# Changing a minibinder against a Mucilaginibacter endonuclease

The target is a DNA/RNA non-specific endonuclease from Mucilaginibacter.

Target sequence: MKNGSTTLISAHFNDTLKRLYTIFFDCTQDYSDDIYGRAARVAFVFGKSTSSTSLRNQGRMRQFLGAFKDQPEYVGYDKGHFIAHSIDGQIDQNLYPQLKELNRGLSPQGKLFRSMERYLLKNEGLFYFVRPVYNDLTWIPDQIDFGIFTKQRGLILNRFNNRP

Starting binder: MKELYDKLKQLYEIAEDLMEAADKKIKKKLKKIKKELKKMMKKVKKAAEDDKEMIKKAKSFIPQVQIAIAKILLEMIRLKKEENQ

Co-folded model of the target and the binder:
Amino acid sequence: MKNGSTTLISAHFNDTLKRLYTIFFDCTQDYSDDIYGRAARVAFVFGKSTSSTSLRNQGRMRQFLGAFKDQPEYVGYDKGHFIAHSIDGQIDQNLYPQLKELNRGLSPQGKLFRSMERYLLKNEGLFYFVRPVYNDLTWIPDQIDFGIFTKQRGLILNRFNNRP
Amino acid sequence: MKELYDKLKQLYEIAEDLMEAADKKIKKKLKKIKKELKKMMKKVKKAAEDDKEMIKKAKSFIPQVQIAIAKILLEMIRLKKEENQ
């Protein structure tokens, strides 16, 4: 029996005041895979949508979670963003092993996931969140909760499968 | 100081966005958060640009609000999933 339907959210914020999003970390485990000296899995992200001002940087992406092609546990996964790069998701703790079909929009759920990202891009200033759900001690979320707050339809919430 | 005010304003706007989807209990929590944010925003706006004590106070307040919002979002996610069963 879990002593917690409640997951302790340890607040290791993205501390740049200029970002329109906040990342929360689960510090119940120590994951030594981060150049910032703080290796914890993301527990929750929320923010307001805006377009990206940064360029993609493959060298910087390699600094987080290493090169996936050399790691057999990540077969079938891309290094994805909790917050899409197109809506200002940075190359930092915002990266995770994301199922290729989800990242690339290759399945019905992948197409839905990408459509939610495009909706945020087209409608700047919307409040959204992304919540990974983990069922083991790896960096790989089993599921992703993705929510957008709209005035017309209220909260649009979808849960995506991130395992083959 | 301007960046602190802008972050506080962003958090206030987030609380407003959440009100539209919140039930009565959550709305009460959000109204309290908005009230506290408004108070801090007024103090920050009046403060001198180099007011080190106000800067420290605002910087410690912002994470407290962010945590409160995350807890509310987790509750809203739970309620929405129960509704959509």
């Amino acid at each position: 029996m879990k002593n917690g339907s409640t997951t302790l959210i340890s607040a290791h914020f993205n501390d740049t005041l200029k970002r329109l999003y906040t990342i929360f970390f689960d510090c119940t485990q120590d994951y030594s895979d981060d150049i910032y000296g703080r290796a914890a899995r993301v527990a929750f992200v929320f923010g307001k949508s805006t377009s990206s001002t940064s360029l993609r940087n493959q060298g910087r992406m390699r600094q987080f979670l290493g090169a996936f092609k050399d790691q057999p546990e990540y077969v079938g996964y891309d290094k994805g963003h909790f917050i899409a790069h197109s809506i200002d998701g940075q190359i930092d703790q915002n990266l995770y092993p994301q199922l290729k079909e989800l990242n690339r929009g290759l399945s019905p759920q992948g197409k839905l996931f990408r459509s939610m990202e495009r909706y945020l891009l087209k409608n700047e200033g919307l409040f959204y969140f992304v919540r990974p759900v983990y069922n083991d001690l790896t960096w790989i979320p089993d599921q992703i909760d993705f929510g957008i707050f709209t005035k017309q339809r209220g909260l649009i919430l979808n849960r995506f499968n991130n395992r083959p | 100081m301007k960046e602190l005010y802008d972050k506080l304003k962003q958090l206030y706007e987030i609380a407003e966005d959440l009100m539209e989807a919140a039930d009565k209990k959550i709305k009460k929590k959000l109204k309290k958060i908005k009230k506290e944010l408004k108070k801090m925003m007024k103090k920050v706006k009046k403060a001198a640009e180099d007011d080190k004590e106000m800067i420290k106070k605002a910087k410690s307040f912002i994470p407290q609000v962010q945590i409160a919002i995350a807890k509310i979002l987790l509750e809203m996610i739970r309620l929405k999933k129960e509704e959509n069963q």

All structures and binding outcomes here are computed predictions, not experimental measurements.

## Round 1: P63D/K80Y

P63D/K80Y is expected to hurt relative to the starting binder, our first reference. Tyrosine 80 keeps the lysine's contacts with target L155 and L157, but aspartate 63 mostly loses the proline's contact with target F13. A charge beside that aromatic ring may be the cost.

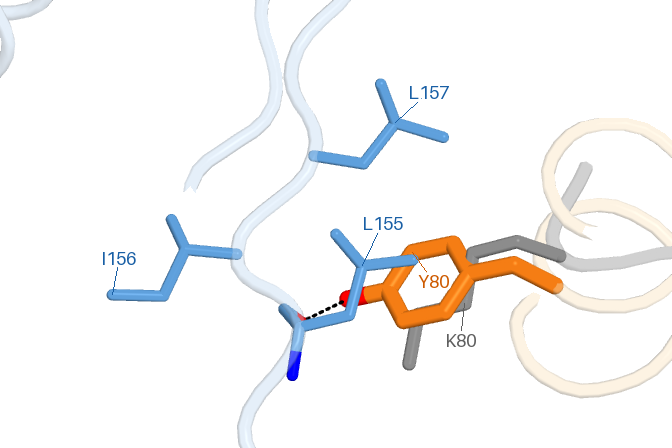
K80Y, with the old side chain gray, the new one orange, and target L155, I156 and L157 blue. Throughout, dashed lines are the polar contacts of just the one model drawn; some don't hold up in repeat predictions, and the text doesn't count them.

## Round 2: I67E/L74I

With I67E/L74I, the model finds binding less likely. Isoleucine 74 still meets target F44 but no longer reaches R131, perhaps because it branches closer to the backbone. Glutamate 67, like its predecessor, only grazes target F24, but brings a charge to that nonpolar surface.

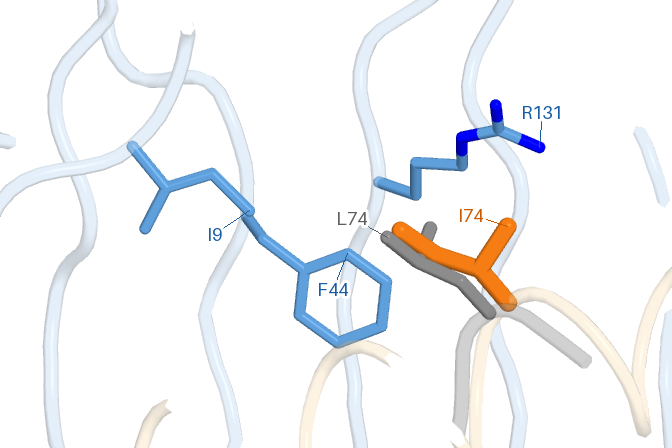
L74I beside target I9, F44 and R131.

## Round 3: I69L/L73Y/L74K

I69L/L73Y/L74K is expected to hurt greatly, and the variant cannot be placed reliably. In the reference, binder L73 sits among target F44, F46, F127, F129 and F149, flanked by binder I69 and L74. This hydrophobic patch plausibly resists a bulky tyrosine or a charged lysine.

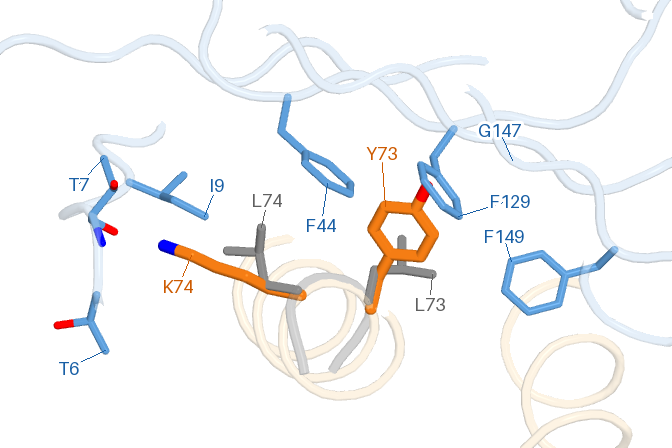
L73Y/L74K overlaid on the reference pose, near target F44, F129 and F149.

## Round 4: L4F/E20D/K80G

By the model, L4F/E20D/K80G makes binding far less likely. Phenylalanine 4 stays against target L17, and binder position 20 has little contact to lose. Glycine 80, however, gives up target L155 and L157, while binder L73 loses target F129. Glycine may also destabilize the helix.

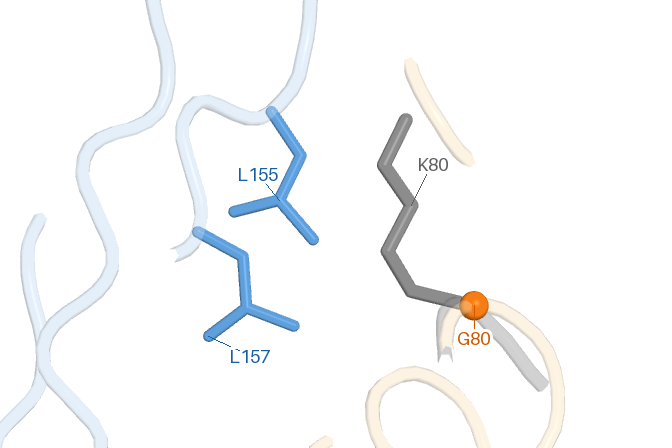
K80G with target L155 and L157.

## Round 5: L4F/D17A/Q66H/L74F

L4F/D17A/Q66H/L74F lowers the predicted chance of binding. Alanine 17 cannot keep the salt bridge to target K48, and histidine 66 loses the hydrogen bond to target T22. The binder shifts, its F4 leaving target L17, although its F74 retains target F44 and R131. The lost polar links may help position the helices.

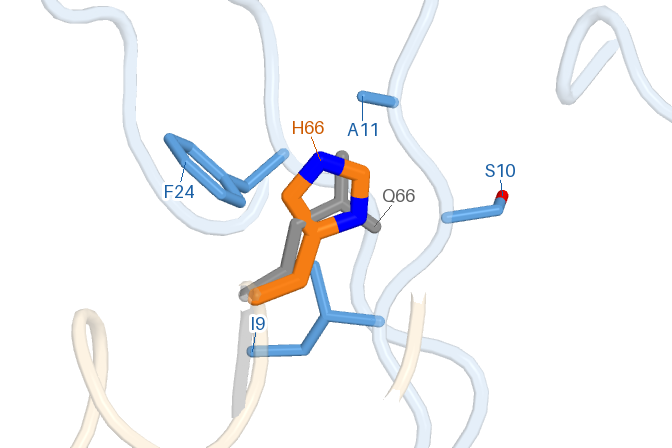
Q66H near target A11 and F24, with the old binder overlaid on the new pose.

## Round 6: Q66S/A70L/K81E/E82R

Q66S/A70L/K81E/E82R is expected to make little difference, so the reference stands. Serine 66 loses target T22 and F46, while leucine 70 adds target F44 and binder K7 now hydrogen-bonds to target T22. Glutamate 81 trades a salt bridge with target D145 for one with R159, and arginine 82 makes no lasting contact. Gains and losses may cancel.

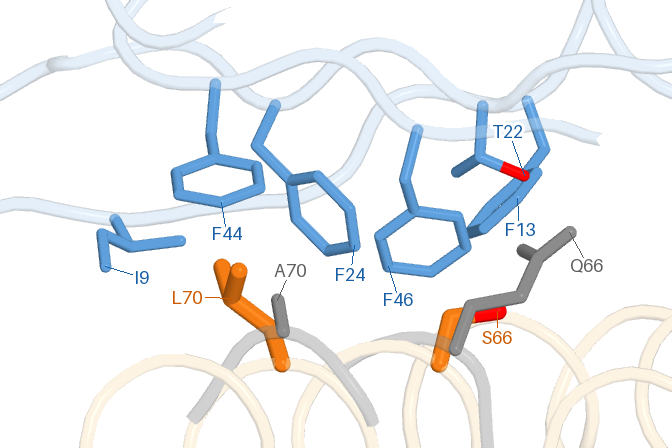
Q66S/A70L among target T22, F24, F44 and F46.

## Round 7: E13K/Q66T/K80A

The E13K/Q66T/K80A variant is less likely to bind, by the model. Threonine 66 touches target T22 without the hydrogen bond and loses F46, while alanine 80 scarcely reaches target L155 and L157. Both may be too short. Lysine 13 also puts a positive charge near target K48.

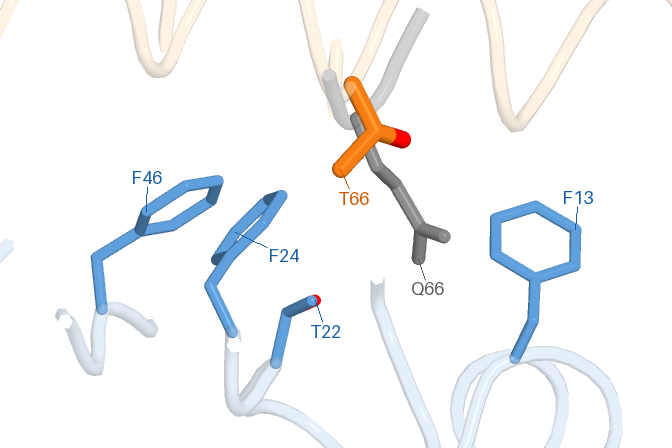
Q66T beside target T22, F24 and F46.

## Round 8: I14M/K59F/A70K

I14M/K59F/A70K is expected to help, and the variant becomes the reference. Flexible methionine 14 keeps target F46, K48 and F127 and adds G47. Phenylalanine 59 meets target F13 and L17, where lysine had no stable partner. Lysine 70 extends from target F24 to F44, presumably using its hydrocarbon stem, and binder E13 gains a salt bridge to target K48. Broader coverage may explain the gain, but no single change can claim it.

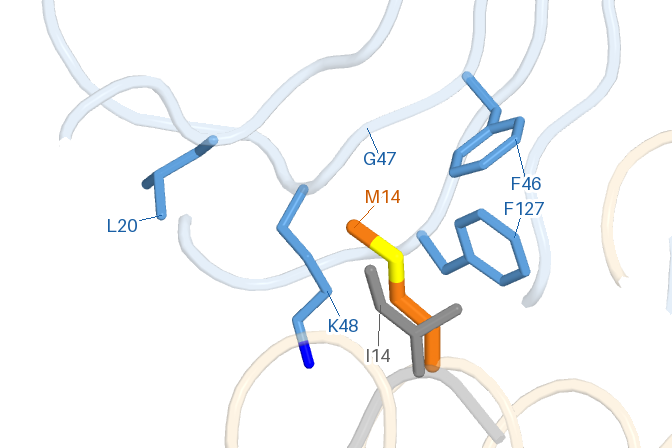
I14M with target F46, G47, K48 and F127.

## Round 9: Q10S/E13A/D17E

Q10S/E13A/D17E leaves binding less likely in the model. Binder positions 13 and 17 both lose their salt bridges to target K48, even though glutamate 17 preserves the charge. Serine 10 loses target L20 and a hydrogen bond to the R19 backbone. Reach and geometry appear to matter alongside charge.

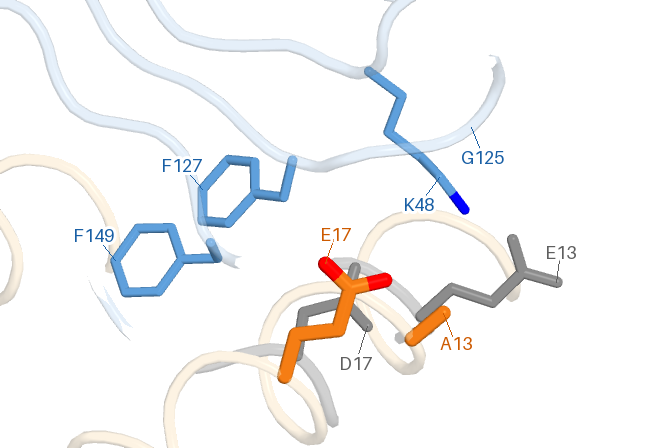
E13A/D17E near target K48, F127 and F149.

## Round 10: K7N/P63Y/Q66L

K7N/P63Y/Q66L is expected to hurt badly, leaving no dependable placement. In the reference, binder K7 hydrogen-bonds to the target backbone at T16 and R19, and binder Q66 to target T22. Asparagine may fall short, and leucine's side chain cannot hydrogen-bond. Tyrosine 63 adds bulk where proline has no stable contact.

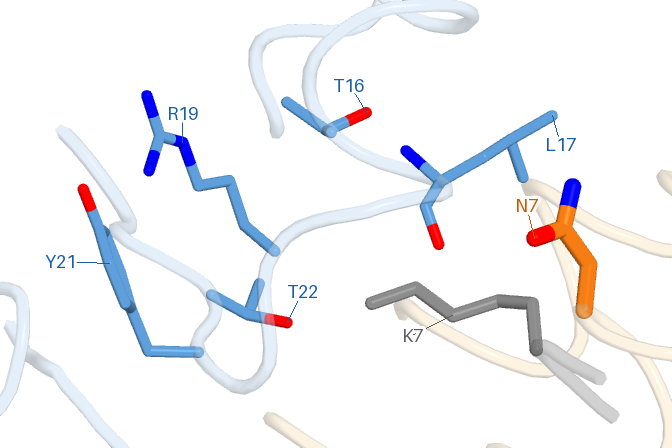
K7N overlaid on the reference pose, near target T16, L17 and R19.

## Round 11: L4N/M14N/Q66M/I69H

With L4N/M14N/Q66M/I69H, predicted binding becomes far less likely and the binder's position uncertain. Polar side chains replace the hydrophobic ones covering target L17, F46 and F127, while methionine 66 removes the amide that bonds to target T22. Any of these could contribute.

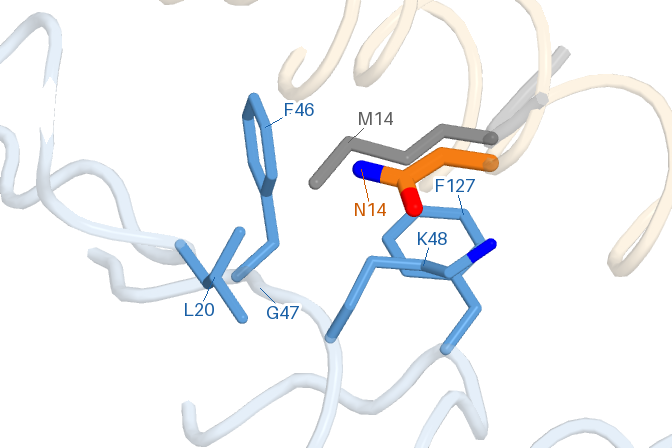
M14N overlaid on the reference pose, near target F46, K48 and F127.

## Round 12: M19Y/K80R

M19Y/K80R makes binding more likely, by the model, and both changes enter the reference. Where lysine 80 touches only target L157, arginine also lies against L155 and hydrogen-bonds to its backbone. A long stem with a polar tip seems well suited here. Tyrosine 19 has no lasting target contact, though it could act indirectly.

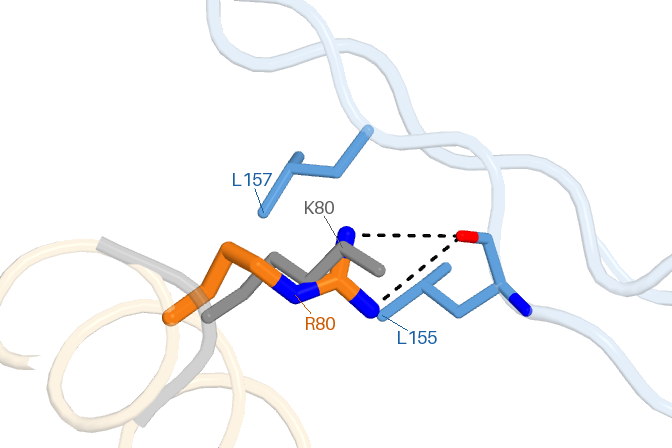
K80R beside target L155 and L157.

## Round 13: Q10R/L74R

Q10R/L74R is expected to hurt severely. Arginine 74 keeps target F44 but replaces leucine's snug contact with target R131 by a likely charge repulsion. Binder position 10 moves from target K48 to L20, and binder E3 and L4 both lose target L17.

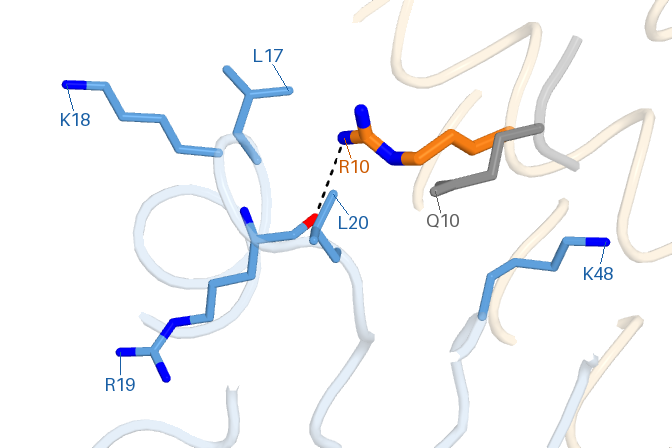
Q10R among target L17, L20 and K48.

## Round 14: L4Y/M54L/I67L/K81R

L4Y/M54L/I67L/K81R is expected to help and gives the new reference. Tyrosine 4 retains target L17, leucine 54 stays off the interface, and leucine 67 loosens contact with target F24. Arginine 81 now rests against target R159 despite their like charges. These contacts do not clearly explain the gain.

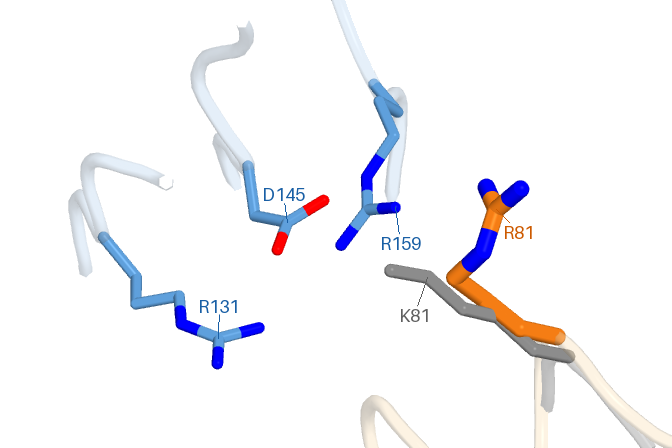
K81R with target R131, D145 and R159.

## Round 15: P63L/Q66E/L73Q

The model finds P63L/Q66E/L73Q far less likely to bind and offers no reliable arrangement. Glutamine 73 would put a polar amide among the target's phenylalanines, and glutamate 66 a charge beside target T22 and F46. Both are probably costly to bury. Leucine 63 replaces a proline that touches target H12.

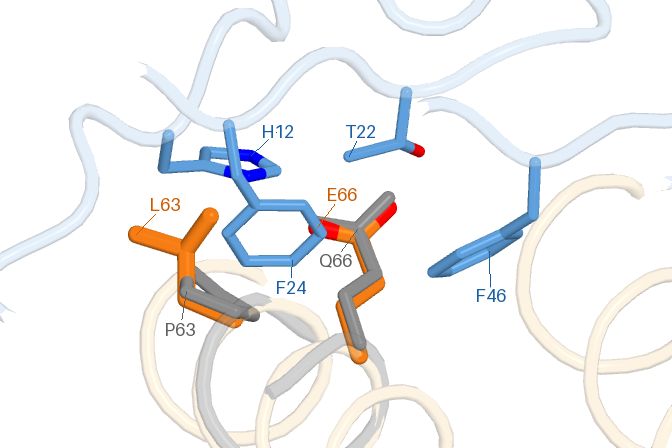
P63L/Q66E overlaid on the reference pose, near target H12, T22 and F46.

## Round 16: K7I/M14L/L73I/R80W

K7I/M14L/L73I/R80W is expected to hurt greatly. Isoleucine 7 and tryptophan 80 lose the hydrogen bonds to the target backbone at R19 and L155. Leucine 14 gives up target G47 and K48, and isoleucine 73 loses target F127 and F149. Hydrophobicity apparently cannot substitute for shape and hydrogen bonding.

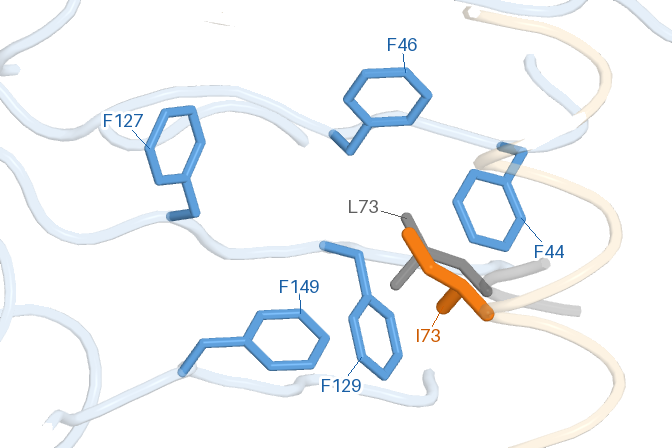
L73I among target F44, F46, F127, F129 and F149.

## The resulting design and what the target wants

The best design is the round 14 reference, which also carries the changes from rounds 8 and 12. By the model, it is far more likely to bind than the starting binder, and its interface is confidently predicted.

Final binder: MKEYYDKLKQLYEMAEDLYEAADKKIKKKLKKIKKELKKMMKKVKKAAEDDKELIKKAFSFIPQVQLAIKKILLEMIRLRREENQ

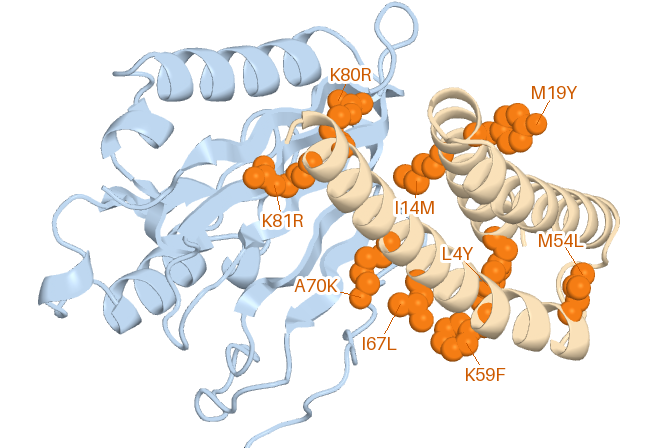
The final complex, with the target pale blue, the binder pale orange, and side chains that differ from the start as orange spheres.

The predictions favor well-fitted hydrophobic side chains over the target's strand residues F44, F46, F127, F129 and F149. Binder L73 is central, supported by M14, L18, I69, L74 and I77, with the stem of K70 reaching target F24 and F44.

Around this core, they favor polar side chains with enough reach: binder K7 and R80 for the target backbone at R19 and L155, an acid at binder position 13 or 17 for target K48, and binder Q66 for target T22, although serine there is tolerated in one combination. Binder Y4 covers target L17.

Because the changes come in groups, the warnings are inferences. The predictions argue against polar or differently branched replacements for binder L73, positive charge at 74, a small polar residue at 14, and very short side chains at 80.